The target is bacterial muconolactone delta-isomerase.

Target sequence: MRYLMQVRIPSEAGNRALRDPQFGERMAGLLADIKAEAAYFSTLDGQRGAYIVVQFDDASAMPRLAEPFFLWLNADVTFLPVMRPEDLGAATPSIRAAVQQWGQT

Starting binder sequence: SDAILDENIDFENLTEGQFFQLLSAFVNAILQFDTVTEDPSYSDEDKEKAVQRLRRVASFLEKVSEDTKNEEVRRAFLSMANLLRRIIEEYES

A model of the two together, with the target as the first chain:
């Protein structure tokens, strides 16, 4: 199951990261270790942030994915389940059934 | 997206947004390389594309490091470029 990890980095940790010449290497290593599919750095709620695509099926994976960001960057981490277009398409029968039973005309 | 690599940007005055785009391009190039080299279902063509992406990003980071006035940015981007060059060398050796 695919999730969007949202990582919000507090300003103090983010300022330290900008001064660390090894930050890029450490981040790349961390993302490879958790087997991230992709990562995008941007802002999140007015702070530095990352949007990381990961896949897992068991909730026990969540500490493995999140703890490095908690411990290294003192970050806030959330997981949002996401769909690819194929996943949405596979839900067509259940959507039709819901429309038929609960839909308003 | 690696679109930042094709832009005419002021390397002396790189914006924070441009920095984030470069960091994203750097990380995603490494993640793609790890994916195609670890999974045997990927072709040699897929692996070559991933290596060329590493080269494009490395060359861009080297250029930014040469043109920037900020010593901390120069050191960080040169360190990142050197990592990509080592990955390419190890793969091709």
């Amino acid at each position: 199951m695919r999730y969007l990890m949202q990582v919000r980095i507090p300003s103090e940790a983010g300022n330290r990261a900008l001064r660390d010449p090894q930050f890029g290497e450490r981040m790349a290593g961390l993302l490879a270790d958790i087997k991230a599919e992709a990562a995008y750095f941007s802002t999140l709620d007015g702070q530095r942030g990352a949007y990381i695509v990961v896949q897992f099926d068991d909730a026990s994976a969540m500490p493995r994915l999140a703890e490095p960001f908690f411990l290294w960057l003192n970050a806030d981490v959330t997981f949002l389940p996401v769909m690819r277009p194929e996943d949405l398409g596979a839900a067509t029968p259940s959507i039709r059934a819901a429309v038929q039973q609960w839909g308003q005309t | 997206s690696d679109a930042i690599l094709d832009e005419n940007i002021d390397f002396e005055n790189l914006t924070e947004g441009q920095f984030f785009q470069l960091l994203s391009a750097f990380v995603n190039a490494i993640l793609q390389f790890d994916t195609v080299t670890e999974d045997p279902s990927y072709s040699d063509e897929d692996k070559e594309k991933a290596v060329q992406r590493l080269r494009r990003v490395a060359s861009f980071l080297e250029k930014v490091s040469e043109d920037t006035k900020n010593e901390e940015v120069r050191r960080a981007f040169l360190s990142m470029a050197n990592l990509l060059r080592r990955i390419i060398e190890e793969y091709e050796s």

The structures and binding effects described here may be plausible, but all are computed rather than measured.

## Mutant 1: L31F

Q: Leu31, in the binder's first helix, rests against the target's Leu31, Ala36 and Ala38. Were the binder to carry L31F, how would it fare relative to the parent sequence, the best design so far?

A: Likely far worse. No reliable bound arrangement emerges, perhaps because the rigid aromatic ring does not fit a patch that accommodates leucine. Leucine stays.

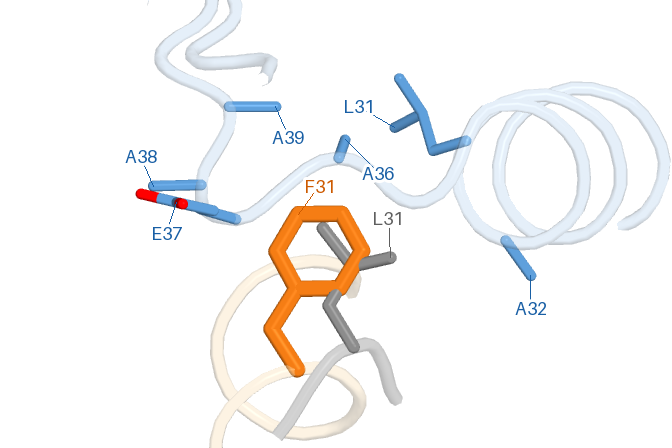
L31F, with the old side chain in gray, the new one in orange and target residues, including Leu31, Ala36 and Ala38, in blue. Each close-up shows one of several predicted models, with close polar atoms joined by dashes; the discussion ignores those that don't recur across predictions.

## Mutant 2: N28S

Q: The binder's Asn28, in helix 1, hydrogen-bonds to the backbone of target Ala39. Is the N28S version a better binder than the parent sequence?

A: No, it is predicted to be far poorer, and its placement on the target is uncertain. Serine can form hydrogen bonds too, but is probably too short to reach this strand. Asparagine is kept.

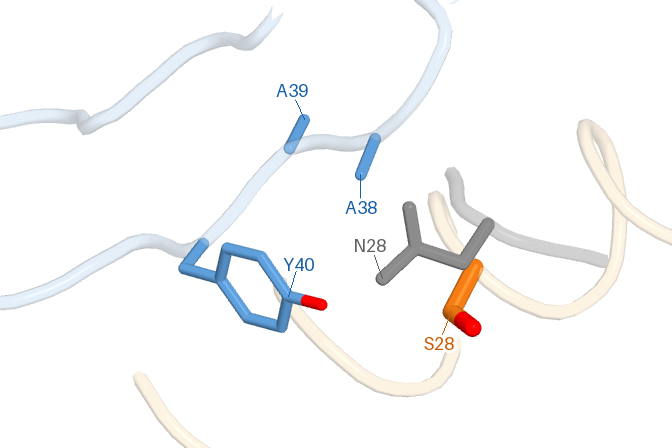
N28S beside target Ala38, Ala39 and Tyr40.

## Mutant 3: F20V

Q: Phe20, in binder helix 1, lies against target Phe41, Ser42 and Arg48. Tighter or looser binding after F20V?

A: Looser, by prediction, so the edit is dropped. There is no dependable model of the complex to explain why, though valine's branching next to the backbone generally suits helices poorly.

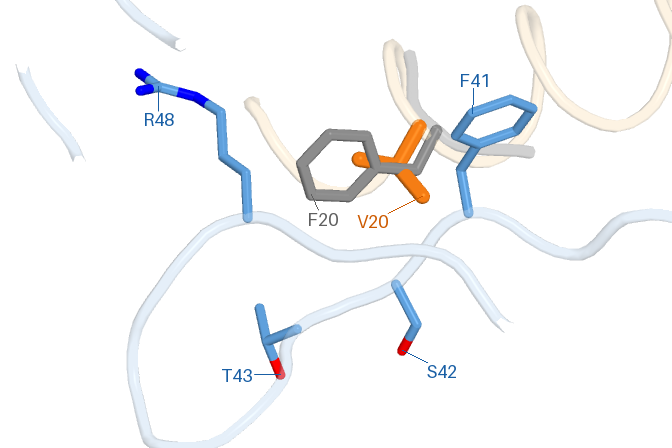
F20V with target Phe41, Ser42, Thr43 and Arg48.

## Mutant 4: T35R

Q: Thr35, further along binder helix 1, has no consistent contact with the target. Does T35R make the binder stickier?

A: Yes, it is predicted to be stickier, and T35R enters the parent sequence. Arg35 hydrogen-bonds to the backbone of target Glu37, while binder Ser24 gains contact with target Tyr40. Arginine's length probably lets it reach a strand that threonine cannot.

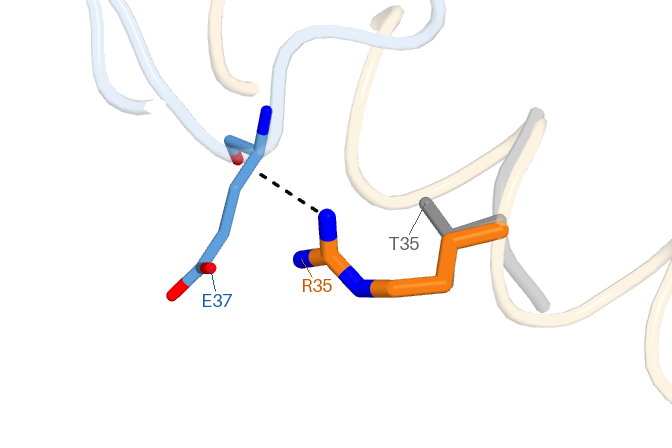
T35R and target Glu37.

## Mutant 5: F20L

Q: F20L puts leucine in place of the binder ring that meets target Phe41, Ser42 and Arg48. Does binding drop?

A: Yes, predicted binding drops, and the parent sequence stands. Leu20 still meets target Phe41 and Ser42 but not Arg48, and binder Ser24 loses target Tyr40. These losses need not be the cause; leucine's shape may simply sit less well against the strand.

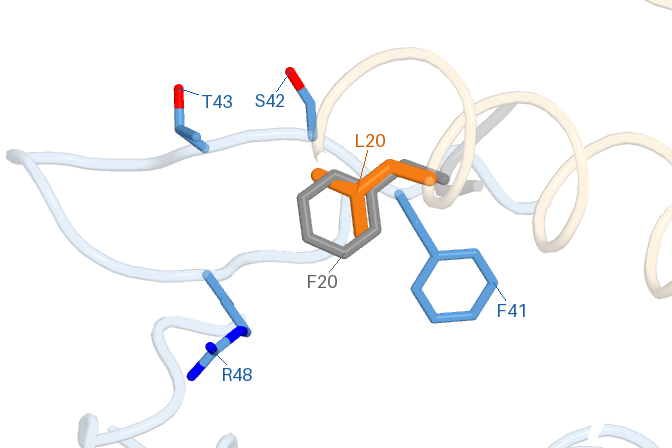
F20L near target Phe41, Ser42 and Arg48.

## Mutant 6: I30L

Q: Ile30, in binder helix 1, only grazes target Ala28. Does binding rise after I30L?

A: No, it is computed to fall, so isoleucine remains. Leu30 brushes target Ala28 just as lightly, and the contacts do not explain the difference.

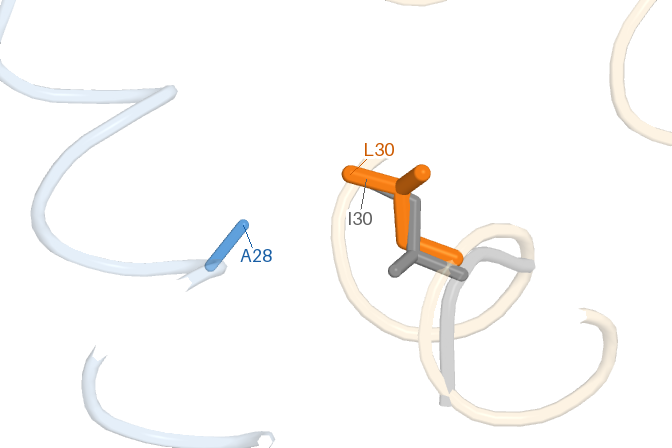
I30L and target Ala28.

## Mutant 7: V27I

Q: Val27, midway along binder helix 1, sits against target Ala28, Leu31 and Phe41. How would a binder carrying V27I compare with the parent sequence?

A: Likely far worse, and the edit is set aside. Ile27 keeps those partners and adds target Met27. Its extra carbon may crowd a snug spot between the target's helix and strand, so an added contact need not mean a better fit.

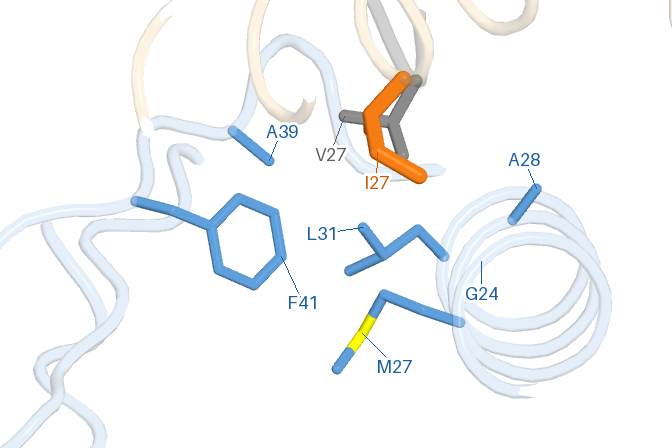
V27I among target Met27, Ala28, Leu31 and Phe41.

## Mutant 8: L31V

Q: L31V shortens the binder side chain that meets target Leu31, Ala36 and Ala38. Is this version a better binder than the parent sequence?

A: No, it is expected to be much poorer, with no trustworthy position on the target. Valine is still hydrophobic, but this patch seems to need leucine's particular reach and shape. The edit is discarded.

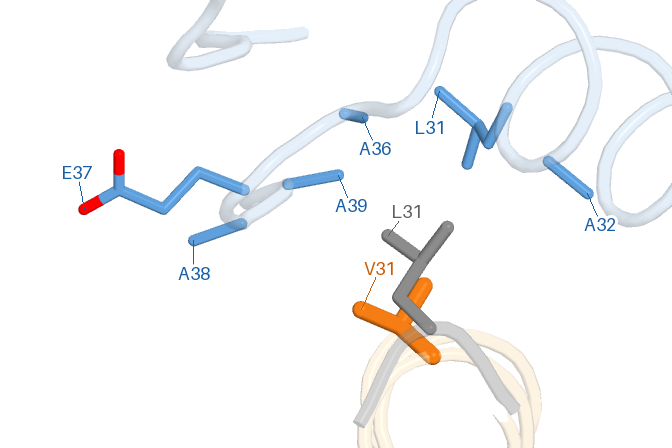
L31V facing target Leu31, Ala36 and Ala38.

## Mutant 9: V27Y

Q: V27Y places a large aromatic side chain where the binder's valine touches target Ala28, Leu31 and Phe41. Tighter or looser?

A: Looser in the prediction, though less severely than with isoleucine. Tyr27 adds target Gly24 and Met27, and binder Phe20 picks up target Thr43, but the salt bridge from binder Glu16 to target Arg48 disappears. The helix may shift to accommodate the ring. Valine stays.

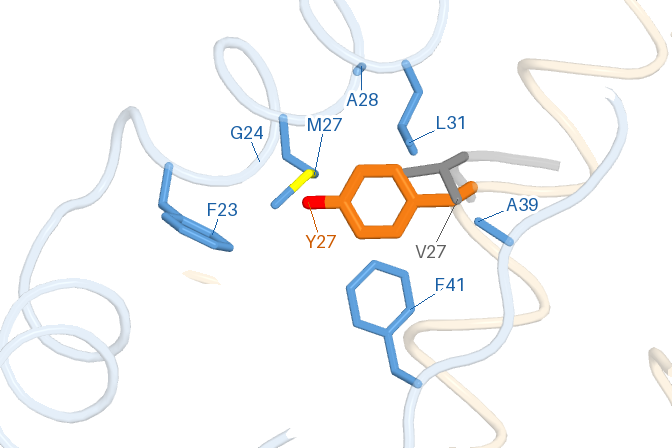
V27Y among target Gly24, Met27, Ala28, Leu31 and Phe41.

## Mutant 10: S24W

Q: Ser24, in binder helix 1, touches target Tyr40 and hydrogen-bonds to the backbone of target Phe41. Does S24W make the binder stickier?

A: No, it is predicted to be far less sticky, and no convincing complex results. Tryptophan removes the hydroxyl and probably cannot fit where the helix runs so close to the strand. Serine is retained.

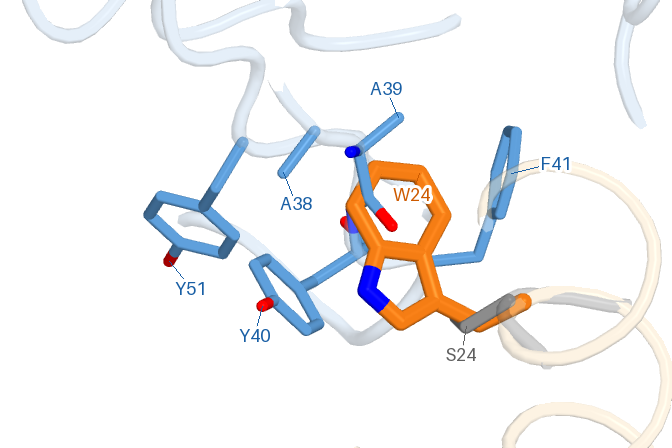
S24W, laid onto the earlier design's pose, with target Ala39, Tyr40, Phe41 and Tyr51.

## Mutant 11: L23W

Q: Leu23, in binder helix 1, nestles against target Phe23 and Phe41. Judging the L23W mutant, does binding drop?

A: Yes, modelled binding drops, so leucine is kept. Trp23 holds both rings and adds target Gly24, while binder Phe20 gains target Thr43. However, binder Glu16 loses its salt bridge to target Arg48, and binder Val27 loses target Ala28. The added bulk seems to displace neighbouring side chains.

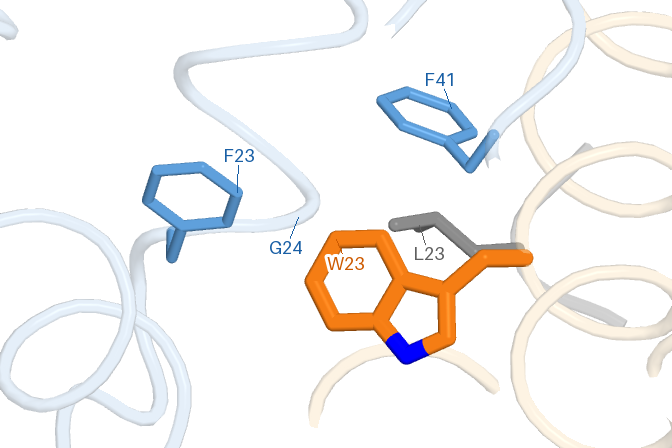
L23W with target Phe23, Gly24 and Phe41.

## Mutant 12: F26H

Q: Phe26, in binder helix 1, covers Gly24 and Ala28 on a target helix. Does binding rise after F26H?

A: No, it is predicted to fall steeply, and the binder cannot be placed with confidence. Glycine and alanine offer a shallow, nonpolar surface that probably suits phenylalanine better than the smaller, more polar histidine. The parent sequence is unchanged.

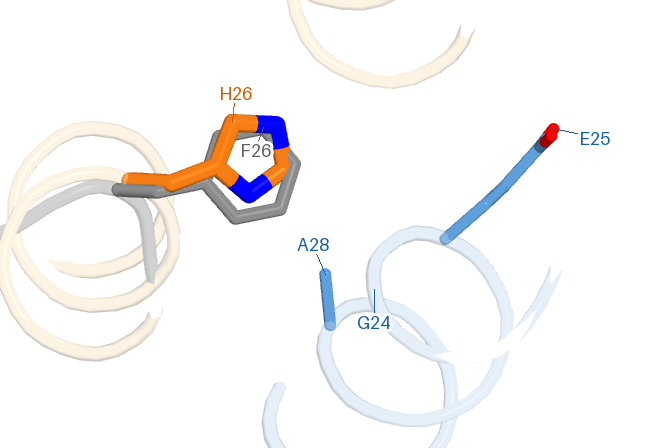
F26H beside target Gly24, Glu25 and Ala28.

## Mutant 13: L31F

Q: With Arg35 now in the binder, its Leu31 still meets target Leu31, Ala36 and Ala38. How would L31F fare against this parent sequence?

A: Likely far worse, again without a reliable bound arrangement. The nearby arginine apparently cannot make up for an ill-fitting ring, and leucine remains.

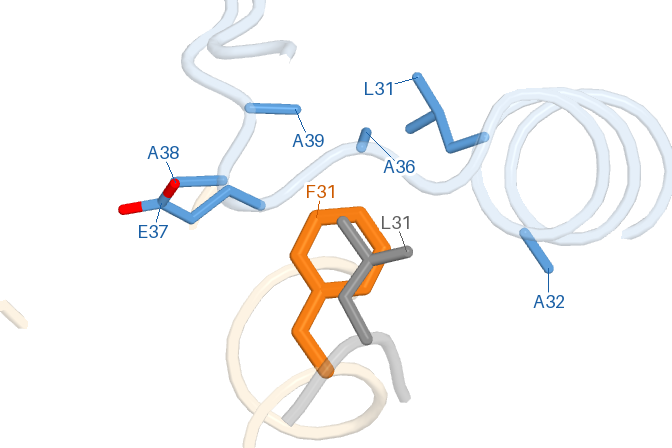
L31F near target Leu31, Ala36, Glu37 and Ala38.

## Mutant 14: I30V

Q: I30V trims a carbon from the binder side chain that skims target Ala28. Is this version a better binder than the parent sequence?

A: No, the two are predicted to be on par, and the edit is not adopted. Val30 settles more firmly against target Ala28, while binder Ser24 loses target Tyr40. Unlike leucine, valine shares isoleucine's branching next to the backbone, which may be why it is tolerated here.

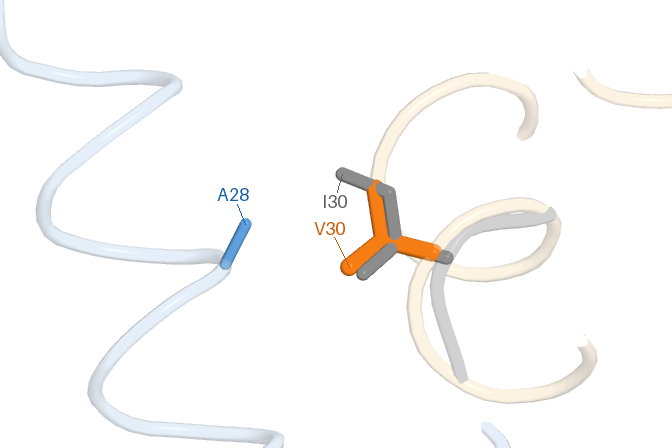
I30V and target Ala28.

## Mutant 15: F20A

Q: F20A removes the binder ring lying on target Phe41, Ser42 and Arg48, leaving a methyl group. Tighter or looser binding?

A: Tighter, by prediction, and F20A joins T35R in the parent sequence. Ala20 touches only target Phe41, and binder Ser24 loses target Tyr40, so the contacts do not account for the gain. Alanine's strong preference for helices may contribute.

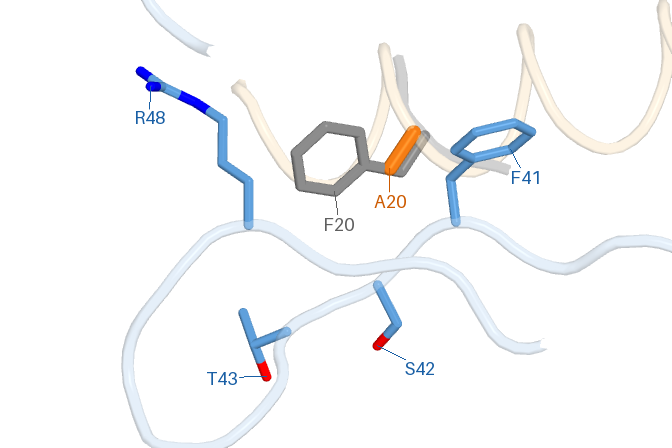
F20A beside target Phe41, Ser42 and Arg48.

## Mutant 16: A76L

Q: Ala76, in binder helix 3, only just reaches Pro21 in a target loop. Does A76L make the binder stickier?

A: Yes, it is modelled as stickier, and A76L is carried forward. Leu76 makes firm contact with target Pro21, although binder Val27 loses target Ala28. The longer hydrophobic side chain probably fills space that alanine leaves empty.

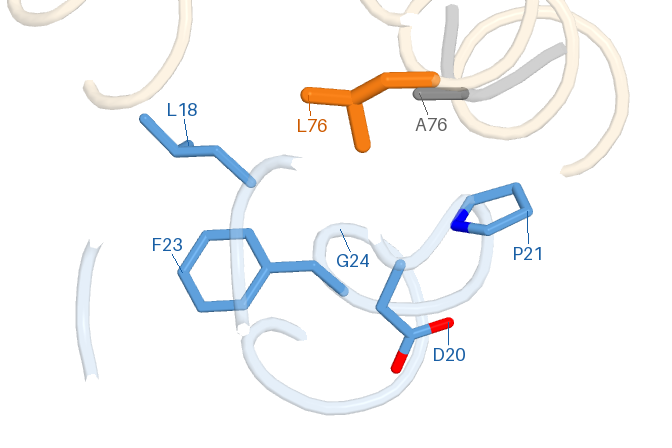
A76L with target Leu18, Pro21 and Phe23.

## Mutant 17: A20F

Q: The binder's Ala20 touches only target Phe41, and A20F restores the ring, now with Leu76 present. Does binding rise?

A: Yes, predicted binding rises, and phenylalanine returns to the parent sequence. Phe20 lies on target Phe41 and Ser42, and binder Arg75 gains contact with target Pro21. Since the opposite edit is favored before A76L, Leu76 may seat the binder in a way that suits the ring, though the contacts do not settle this.

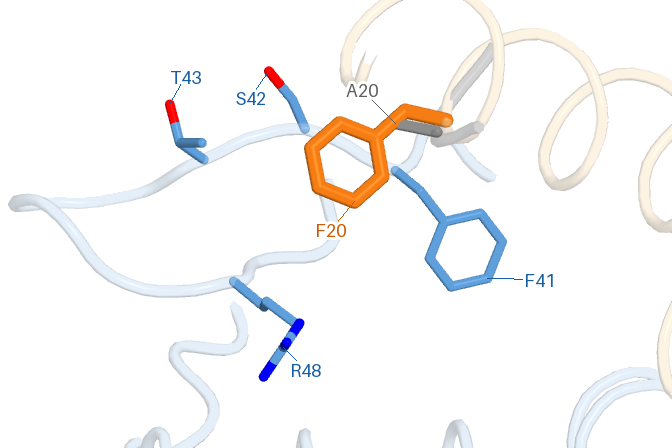
A20F with target Phe41, Ser42, Thr43 and Arg48.

## The overall best design

Mutant 17 is predicted to bind far better than the starting design, with a confidently modelled interface. Because F20A and A20F cancel, it differs from the start only by T35R and A76L.

Final binder sequence: SDAILDENIDFENLTEGQFFQLLSAFVNAILQFDRVTEDPSYSDEDKEKAVQRLRRVASFLEKVSEDTKNEEVRRLFLSMANLLRRIIEEYES

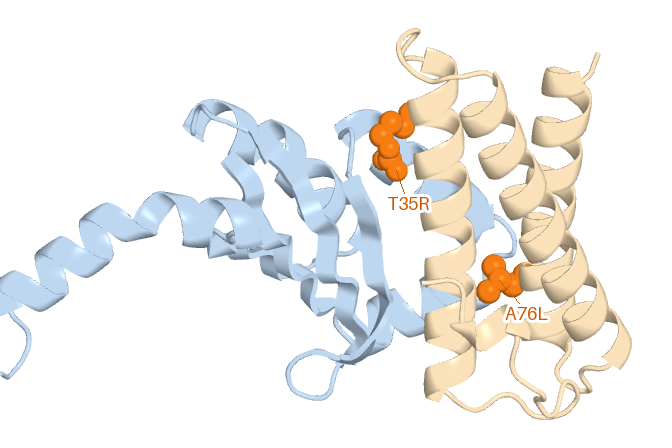
The whole final complex, with the target in pale blue, the binder in pale orange and the changed side chains, Arg35 and Leu76, as orange spheres.

## What this target wants from a binder

The predictions favor a helix that hydrogen-bonds along the target's strand backbone: binder Ser24 to target Phe41, Asn28 to Ala39, and Arg35 to Glu37. Each polar side chain seems to need a length matched to its gap, short at 24, medium at 28 and long at 35.

Beside this row, they favor closely fitted hydrophobic residues. Binder Leu23 and Val27 meet target Phe41, binder Phe26 covers target Gly24 and Ala28, and binder Leu31 fits against target Leu31, Ala36 and Ala38. On helix 3, leucine is preferred to alanine at 76, where it touches target Pro21 or, in the final model, Phe23. Binder position 20 depends on context, with alanine ahead alongside Ala76 and phenylalanine ahead alongside Leu76.

In the binder, the predictions argue against extra bulk at 23, 24 or 27, histidine at 26, serine at 28, valine or phenylalanine at 31, leucine at 30, and valine or leucine at 20. Enlarging side chains pays off where the binder scarcely reaches the target, and tends to cost where the fit is already close.